The target is a PadR-like family transcriptional regulator from Bacillota.

Target sequence: MNELILKKYIPMTETTYYTLLALNEPRHGYAIMQFISELTQKRIQMGTGTLYTMLGRLVEDRLIKIVSQDSVKKVYHITEEGNELIKMEIDRLTHQLENGEQIYGK

Starting antibody Fv, with heavy (H:) and light (L:) chains each numbered sequentially: VH: QVQLVQSGAEVKKPGSSVKVSCKASGYNILDYITEWVRQAPGQGLEWMGIIITYDGFADYNQRFKGRVTITADESTSTAYMELSSLRSEDTAVYYCARRGGLGTNYLLLWGQGTLVTVSS VL: DIVMTQTPLSLSVTPGQPASISCRSSQSVLEGDGYTLLHWYLQKPGQSPQLLIYEVSNRASGVPDRFSGSGSGTDFTLKISRVEAEDVGVYYCMQRLEDPATFGQGTKLEIK

The two are predicted to dock like this:
Amino acid sequence: MNELILKKYIPMTETTYYTLLALNEPRHGYAIMQFISELTQKRIQMGTGTLYTMLGRLVEDRLIKIVSQDSVKKVYHITEEGNELIKMEIDRLTHQLENGEQIYGK
Amino acid sequence: QVQLVQSGAEVKKPGSSVKVSCKASGYNILDYITEWVRQAPGQGLEWMGIIITYDGFADYNQRFKGRVTITADESTSTAYMELSSLRSEDTAVYYCARRGGLGTNYLLLWGQGTLVTVSS
Amino acid sequence: DIVMTQTPLSLSVTPGQPASISCRSSQSVLEGDGYTLLHWYLQKPGQSPQLLIYEVSNRASGVPDRFSGSGSGTDFTLKISRVEAEDVGVYYCMQRLEDPATFGQGTKLEIK
């Protein structure tokens, strides 16, 4: 894993985190917005200004790829590198949760 | 050369509609995001909406209450903005603009603008 | 909507002198991945707007180095180290964090 990518994305922002989760399956951009909204019960609702910019940056950083088979819509999917990164963040969050529960009794 | 060329000035009556075209030259409109911004005489810039042609998605500033529709024709590499139920305060120069490449959200390439005058 | 407030609204400058334009947002325009989505445009007389500065401080291609941007949080500044006649026009800041994108009211720069 590239050290610059680790520094850039760990700890991961919520918007990046949920976008990578949404792209565990191939999805086009609008479907990503809908998936995140539904998964988070509308707590996170991404606008066009931020989502499509982030998708472009994630493609550039090779964390997602365009796998389009549809001439009208680009379809995105997480890469192997992206899968490694999201698993590292999940591990970080798991430890953070465990530490919090130890202190606050949950 | 890479440019956006808009349709010519229009004079409209209140209650009618206008459809402004924005032709992309030197690049494929499917590869970029196109947005619309207007400027009333002597006033600042106001964002109207966006079309992500490669995703088939358009979205709008709620200020226009469903009066604006943005479309694109991939075969002619042309975007369109239609504003309905025109009012005198819709008199403005209408610009189309394109984002930079992937990972950008600033407006890099601008059309020349289309003056729409709404008068009785 | 995020309100963008520019000061001053009008600025008259002797050629060769510096100019400074302030832009304040009603809330932070820092995107969660660490990008501050604040851009500057210049609209010269009779022309379409053109990008000057993106993401606070990055000059667009072809923009002279006498233009610089700075700021963080809600407070941003565009500076021109030595104003030239070709710098005349209206300057706009723009936020891109939330839809709708919103612009400041504009700052008209004139030569004294």

All structures and changes in binding described here are predictions, not measurements.

## Candidate 1

H:G103V/H:T104V/L:Y35T alters three contacts with the target, whose residues carry no prefix. The backbones of H:G103 and H:T104 hydrogen-bond to R57 and T53 respectively, while L:Y35 bonds to K8 and lies against R57. The candidate ranks far below the starting design, which remains the current lead. The model cannot place it reliably, perhaps because valine crowds the loop where glycine approaches the target helix.

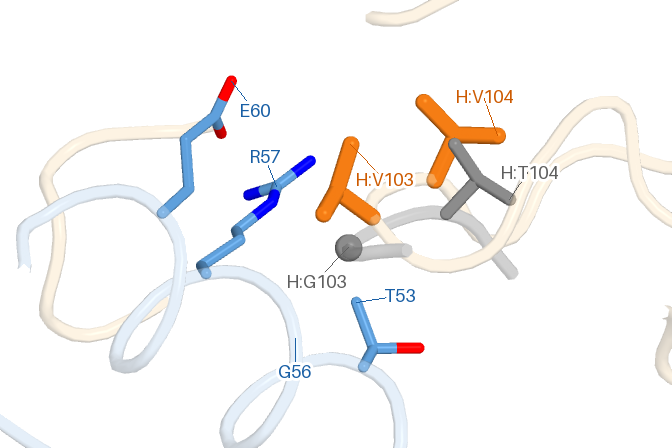
H:G103V/H:T104V near T53, G56 and R57, with old side chains gray, new ones orange and target residues blue. Here and below, any dashes link polar atoms that lie close in one sampled model; the description keeps to bonds found in a majority of the models.

## Candidate 2

In H:I33F/H:Y54I/L:D99I, the outgoing H:I33 rests on Y52, H:Y54 leans on K74 and pairs with the K73 and K74 backbone, and L:D99 hydrogen-bonds to the T48 backbone. Predicted affinity decreases sharply. No dependable complex emerges, although isoleucine's inability to replace the aspartate's hydrogen bond may contribute.

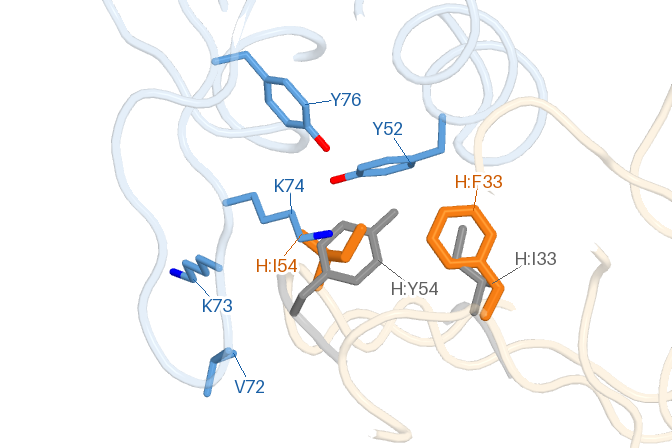
H:Y54I/H:I33F beside Y52, K73 and K74.

## Candidate 3

H:N105T/L:Y35G changes the asparagine lying against T53 and the tyrosine reaching K8 and R57. By the model, this candidate is far less likely to bind. Its orientation is uncertain, but glycine offers neither ring nor hydroxyl and may loosen the loop.

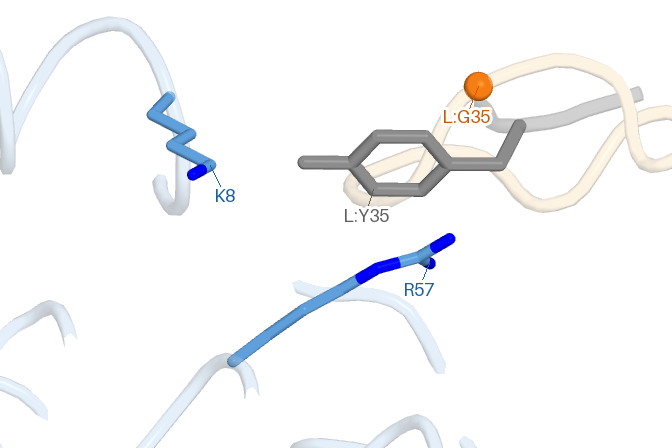
L:Y35G with K8 and R57.

## Candidate 4

H:D59S/L:E31K/L:L37P involves marginal contacts: H:D59 grazes T48, L:L37 grazes T50, and L:E31 has no lasting partner. It scores far below the current lead and has no trustworthy placement. The old contacts explain little; proline may distort the backbone, or the charge reversal may be unfavorable.

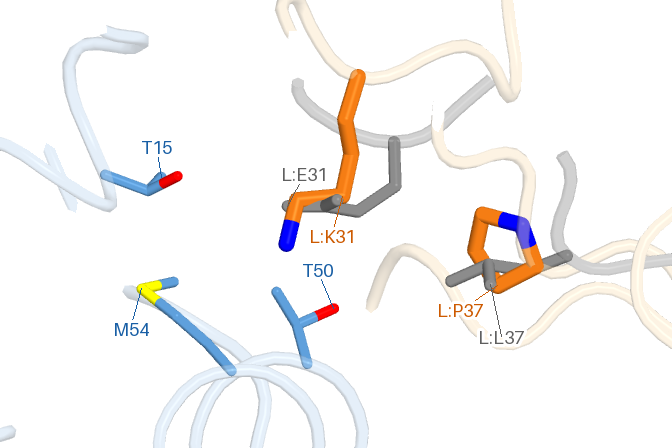
L:E31K/L:L37P with T15, T50 and M54.

## Candidate 5

H:I52V/H:F57V shortens the isoleucine resting on Y52 and the phenylalanine covering Y30, M33 and T48. It comes out ahead in the prediction and becomes the current lead. H:V52 stays against Y52, whereas H:V57 only brushes Y30, M33, T48 and Y52. Added contact at these positions cannot explain the gain, but smaller side chains may let the loop settle better.

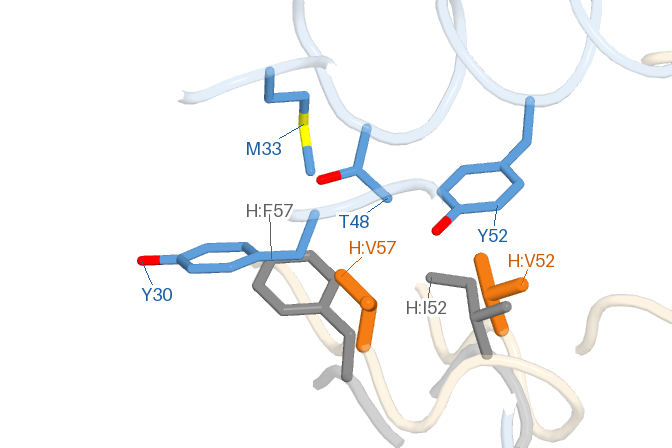
H:F57V/H:I52V among Y30, M33, T48 and Y52.

## Candidate 6

Next is H:G103A/H:N105M/L:D99E. The H:G103 backbone bonds to R57, H:N105 touches T53, and L:D99 sits against G47 while bonding to the T48 and G49 backbone. The candidate ranks lower and is dropped.

H:A103 meets G56 and R57 without the hydrogen bond, H:M105 touches T53, and L:E99 keeps only the G49 bond. L:E31 and L:D33 gain salt bridges to R57, but H:R99 loses its bond to G49, and H:L102 leaves G56 and E60. Glutamate may be too long for the aspartate's niche, though its effect is not isolated.

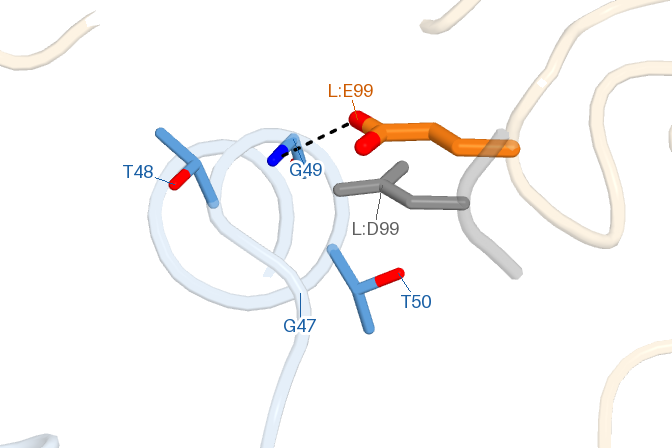
L:D99E alongside G47, T48, G49 and T50.

## Candidate 7

H:V52L/H:T53M/H:D55Y enlarges three residues of CDR-H2. H:V52 contacts Y52, H:T53 skims V72, and H:D55 hydrogen-bonds to Y52 and the backbone of V72 and K74. Predicted affinity decreases greatly. The binding mode is unresolved; added bulk plausibly disrupts the bonds around the aspartate.

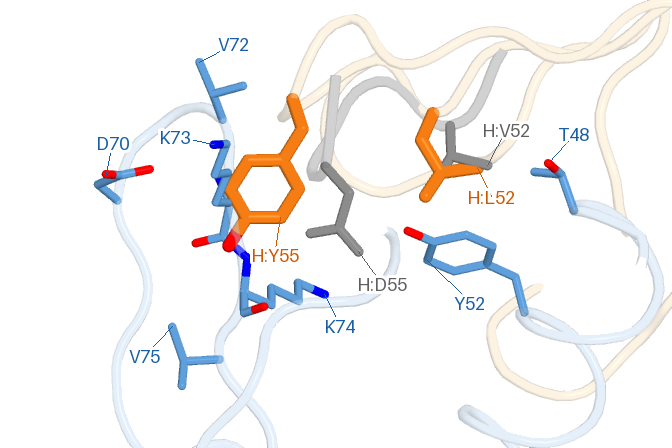
H:D55Y/H:V52L overlaid on the current lead's pose, near Y52, V72 and K74.

## Candidate 8

H:V52W/L:Y35D/L:L97S replaces the valine on Y52, the tyrosine against K8 and R57, and a leucine just reaching T50. This combination falls far behind in the prediction, without a credible docked structure. Tryptophan may overfill the valine's space, while aspartate lacks tyrosine's broad surface.

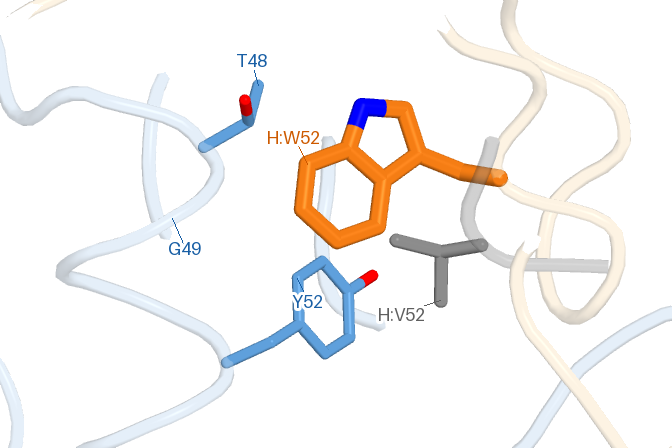
H:V52W beside T48, G49 and Y52.

## Candidate 9

In H:Y54L/H:D55Y/H:T104L, the outgoing H:Y54 lies against Y52 and K74 and pairs with the K73 backbone. H:D55 bonds to Y52, V72 and K74, and H:T104 grazes T53. The candidate ranks much lower. No reliable geometry is available, but losing both the ring and the neighboring carboxylate could unseat CDR-H2.

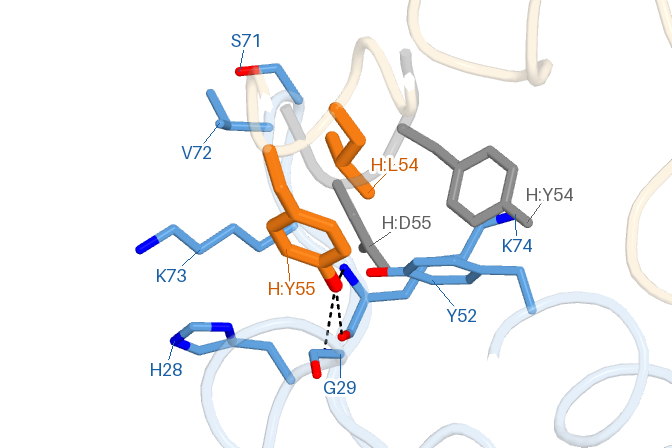
H:D55Y/H:Y54L near Y52, V72, K73 and K74.

## Candidate 10

H:Y54W/H:R99Y/H:G103A edits the tyrosine against Y52 and K74, the arginine bonding to T53 and the G49 backbone, and the glycine bonding to R57. Predicted affinity increases, and all three edits enter the current lead.

H:W54 preserves the tyrosine's contacts, including backbone pairing with K73. H:A103 keeps the R57 bond while nestling against G56 and R57, whereas H:Y99 merely brushes G49 and T53. The L:L97 backbone gains a bond to T50, and H:L102 loses its close fit with G56 and E60. A broader ring and an added methyl may outweigh the lost arginine bonds.

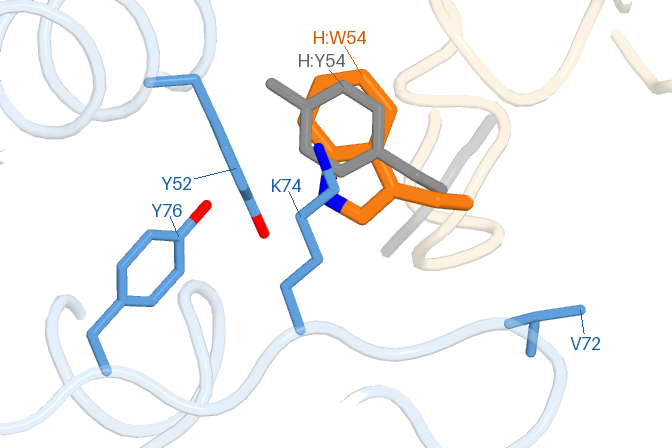
H:Y54W with Y52, V72, K74 and Y76.

## Candidate 11

H:L102Q/H:N105M/L:R96M follows. H:L102 lightly touches Y52, T53, G56 and K74, H:N105 rests on T53, and L:R96 skims G49 and T50. The candidate scores above the current lead and replaces it.

H:Q102 keeps the same faint contacts, L:M96 has no persistent partner, and H:M105 spreads across G49, T50 and T53. The L:E55 salt bridge to R57 disappears, as do the bonds from L:L97 to T50 and L:D99 to T48. Methionine's flexible, nonpolar chain may compensate, but any benefit seems to depend on context, since in candidate 6 it reaches only T53.

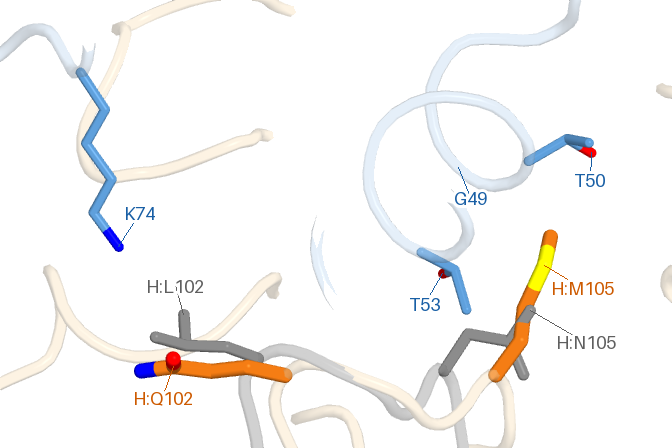
H:N105M/H:L102Q near G49, T50, T53 and K74.

## Candidate 12

H:I33W/H:Y99T changes an isoleucine now only grazing Y52 and a tyrosine brushing G49 and T53. The model finds binding much less likely and settles on no convincing arrangement. Such faint contacts do not explain the loss; these residues may instead support the shape of the loops.

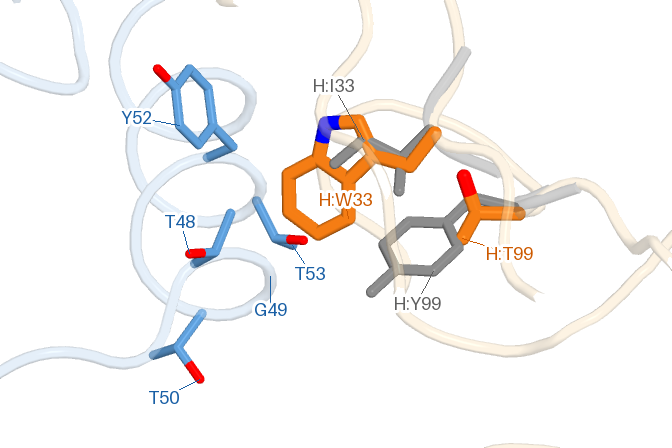
H:I33W/H:Y99T superimposed on the current lead's pose, with G49, Y52 and T53.

## Candidate 13

In H:W54Y/H:A103G/L:E31D, the outgoing H:W54 contacts Y52, K73 and K74, H:A103 touches and bonds to R57, and L:E31 lacks a stable contact. The candidate ranks far lower.

H:Y54 still meets Y52 and K74 but loses the K73 backbone pairing. H:G103 retains only the hydrogen bond, L:D31 stays unengaged, and the H:T104 backbone gains a bond to T53. A looser fit in both heavy-chain loops is a plausible cause.

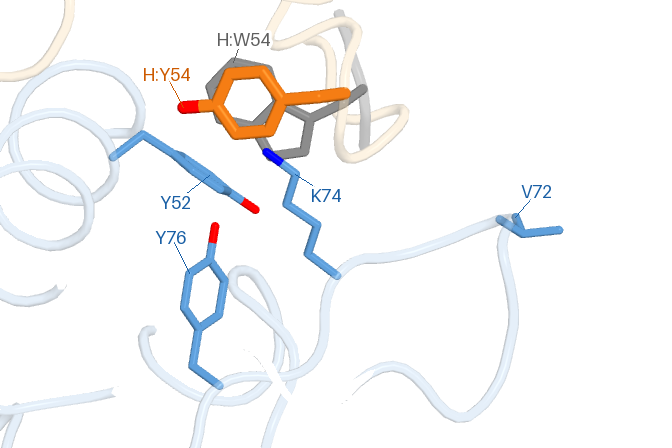
H:W54Y beside Y52, V72, K74 and Y76.

## Candidate 14

H:W54Y/H:M105N replaces the tryptophan against Y52 and K74 and the methionine spanning G49, T50 and T53. It comes out far behind in the prediction.

The K73 pairing is lost, and H:N105 reaches only T53. New contacts form from L:D33 to Y9, L:Y35 to K8 and L:L97 to T50, but they apparently cannot offset the reduced heavy-chain coverage.

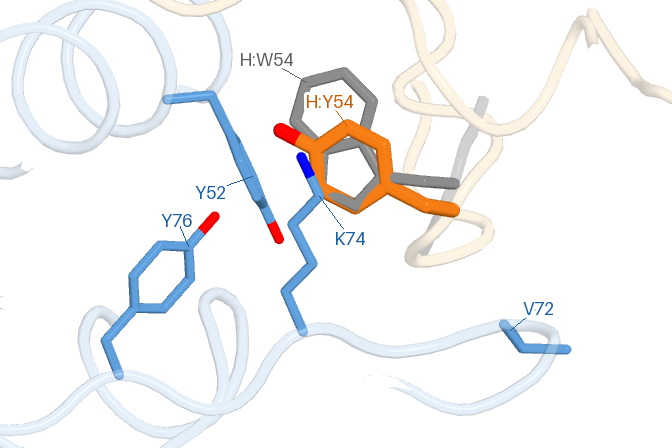
H:W54Y shown with Y52 and K74.

## Candidate 15

H:W54Y/H:A103G/H:M105N restores the starting residues at the positions facing Y52 and K74, R57, and the G49, T50 and T53 patch, respectively. Predicted affinity decreases steeply.

The K73 pairing and alanine's nonpolar contact with R57 vanish, and H:N105 scarcely reaches T53. Meanwhile H:D59 bonds to T48, H:T104 bonds to T53, and H:Q102 meets G56. Candidates 13 to 15 share H:W54Y, which suggests that tryptophan matters, although none tests it alone.

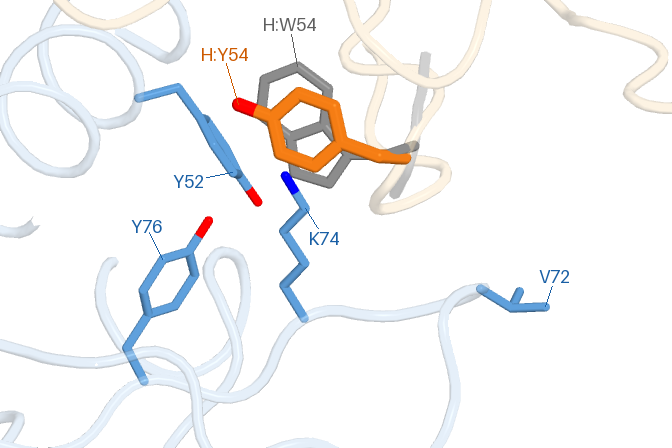
H:W54Y amid Y52, V72, K74 and Y76.

## Candidate 16

H:W54I/L:Y35K exchanges the tryptophan contacting Y52, K73 and K74 and the tyrosine lying on R57. It scores far below the current lead. H:I54 keeps only K74, and L:K35 remains against R57. Isoleucine is probably too small to bridge to Y52, while lysine brings like charges together.

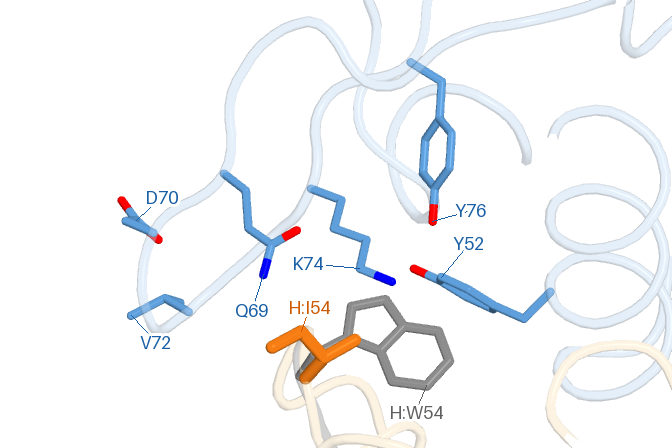
H:W54I near Y52, V72, K74 and Y76.

## Candidate 17

H:W54E/H:A103E/L:E55W alters the tryptophan against Y52 and K74, the alanine on R57, and a glutamate now only grazing R57. By the model, binding is far less likely, so the current lead stands. No firm structure results. Despite the positive partners nearby, the new glutamates may be costly to bury at sites suited to nonpolar contact.

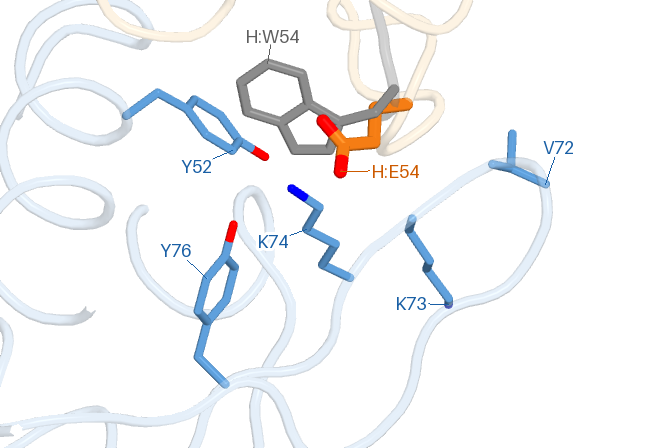
H:W54E with Y52, K73 and K74.

## The resulting design

Candidate 11 is the best overall, carrying H:I52V/H:Y54W/H:F57V/H:R99Y/H:L102Q/H:G103A/H:N105M/L:R96M. It ranks far above the starting design, and its interface is predicted with moderate confidence.

Final sequence: VH: QVQLVQSGAEVKKPGSSVKVSCKASGYNILDYITEWVRQAPGQGLEWMGIIVTWDGVADYNQRFKGRVTITADESTSTAYMELSSLRSEDTAVYYCARYGGQATMYLLLWGQGTLVTVSS VL: DIVMTQTPLSLSVTPGQPASISCRSSQSVLEGDGYTLLHWYLQKPGQSPQLLIYEVSNRASGVPDRFSGSGSGTDFTLKISRVEAEDVGVYYCMQMLEDPATFGQGTKLEIK

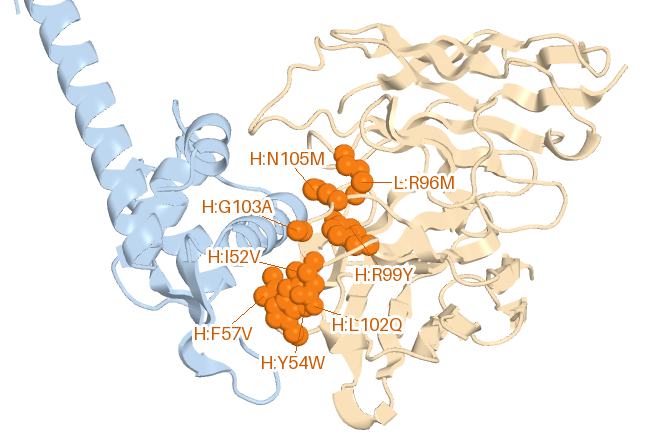
The final complex, with the target pale blue, the binder pale orange and side chains that differ from the start as orange spheres.

The predictions favor a CDR-H2 that holds Y52 and pairs with the target backbone from V72 to K74. This takes a large aromatic at H:54, a hydrogen-bonding aspartate at H:55, and compact nonpolar residues at H:52 and H:57, against Y52 and Y30 respectively. H:I50 adds contact with T48.

Along the target helix, they favor a flexible nonpolar chain at H:105, over G49, T50 and T53, and a small alanine at H:103 beside R57. The light chain contributes the L:Y35 ring on R57 and a hydrogen bond from L:D33 to T13.

The predictions disfavor combinations that add bulk at H:33, H:52 or H:55, go beyond alanine in size at H:103, or replace H:W54 or L:Y35. Because every candidate combines edits, each of these positional preferences remains an inference.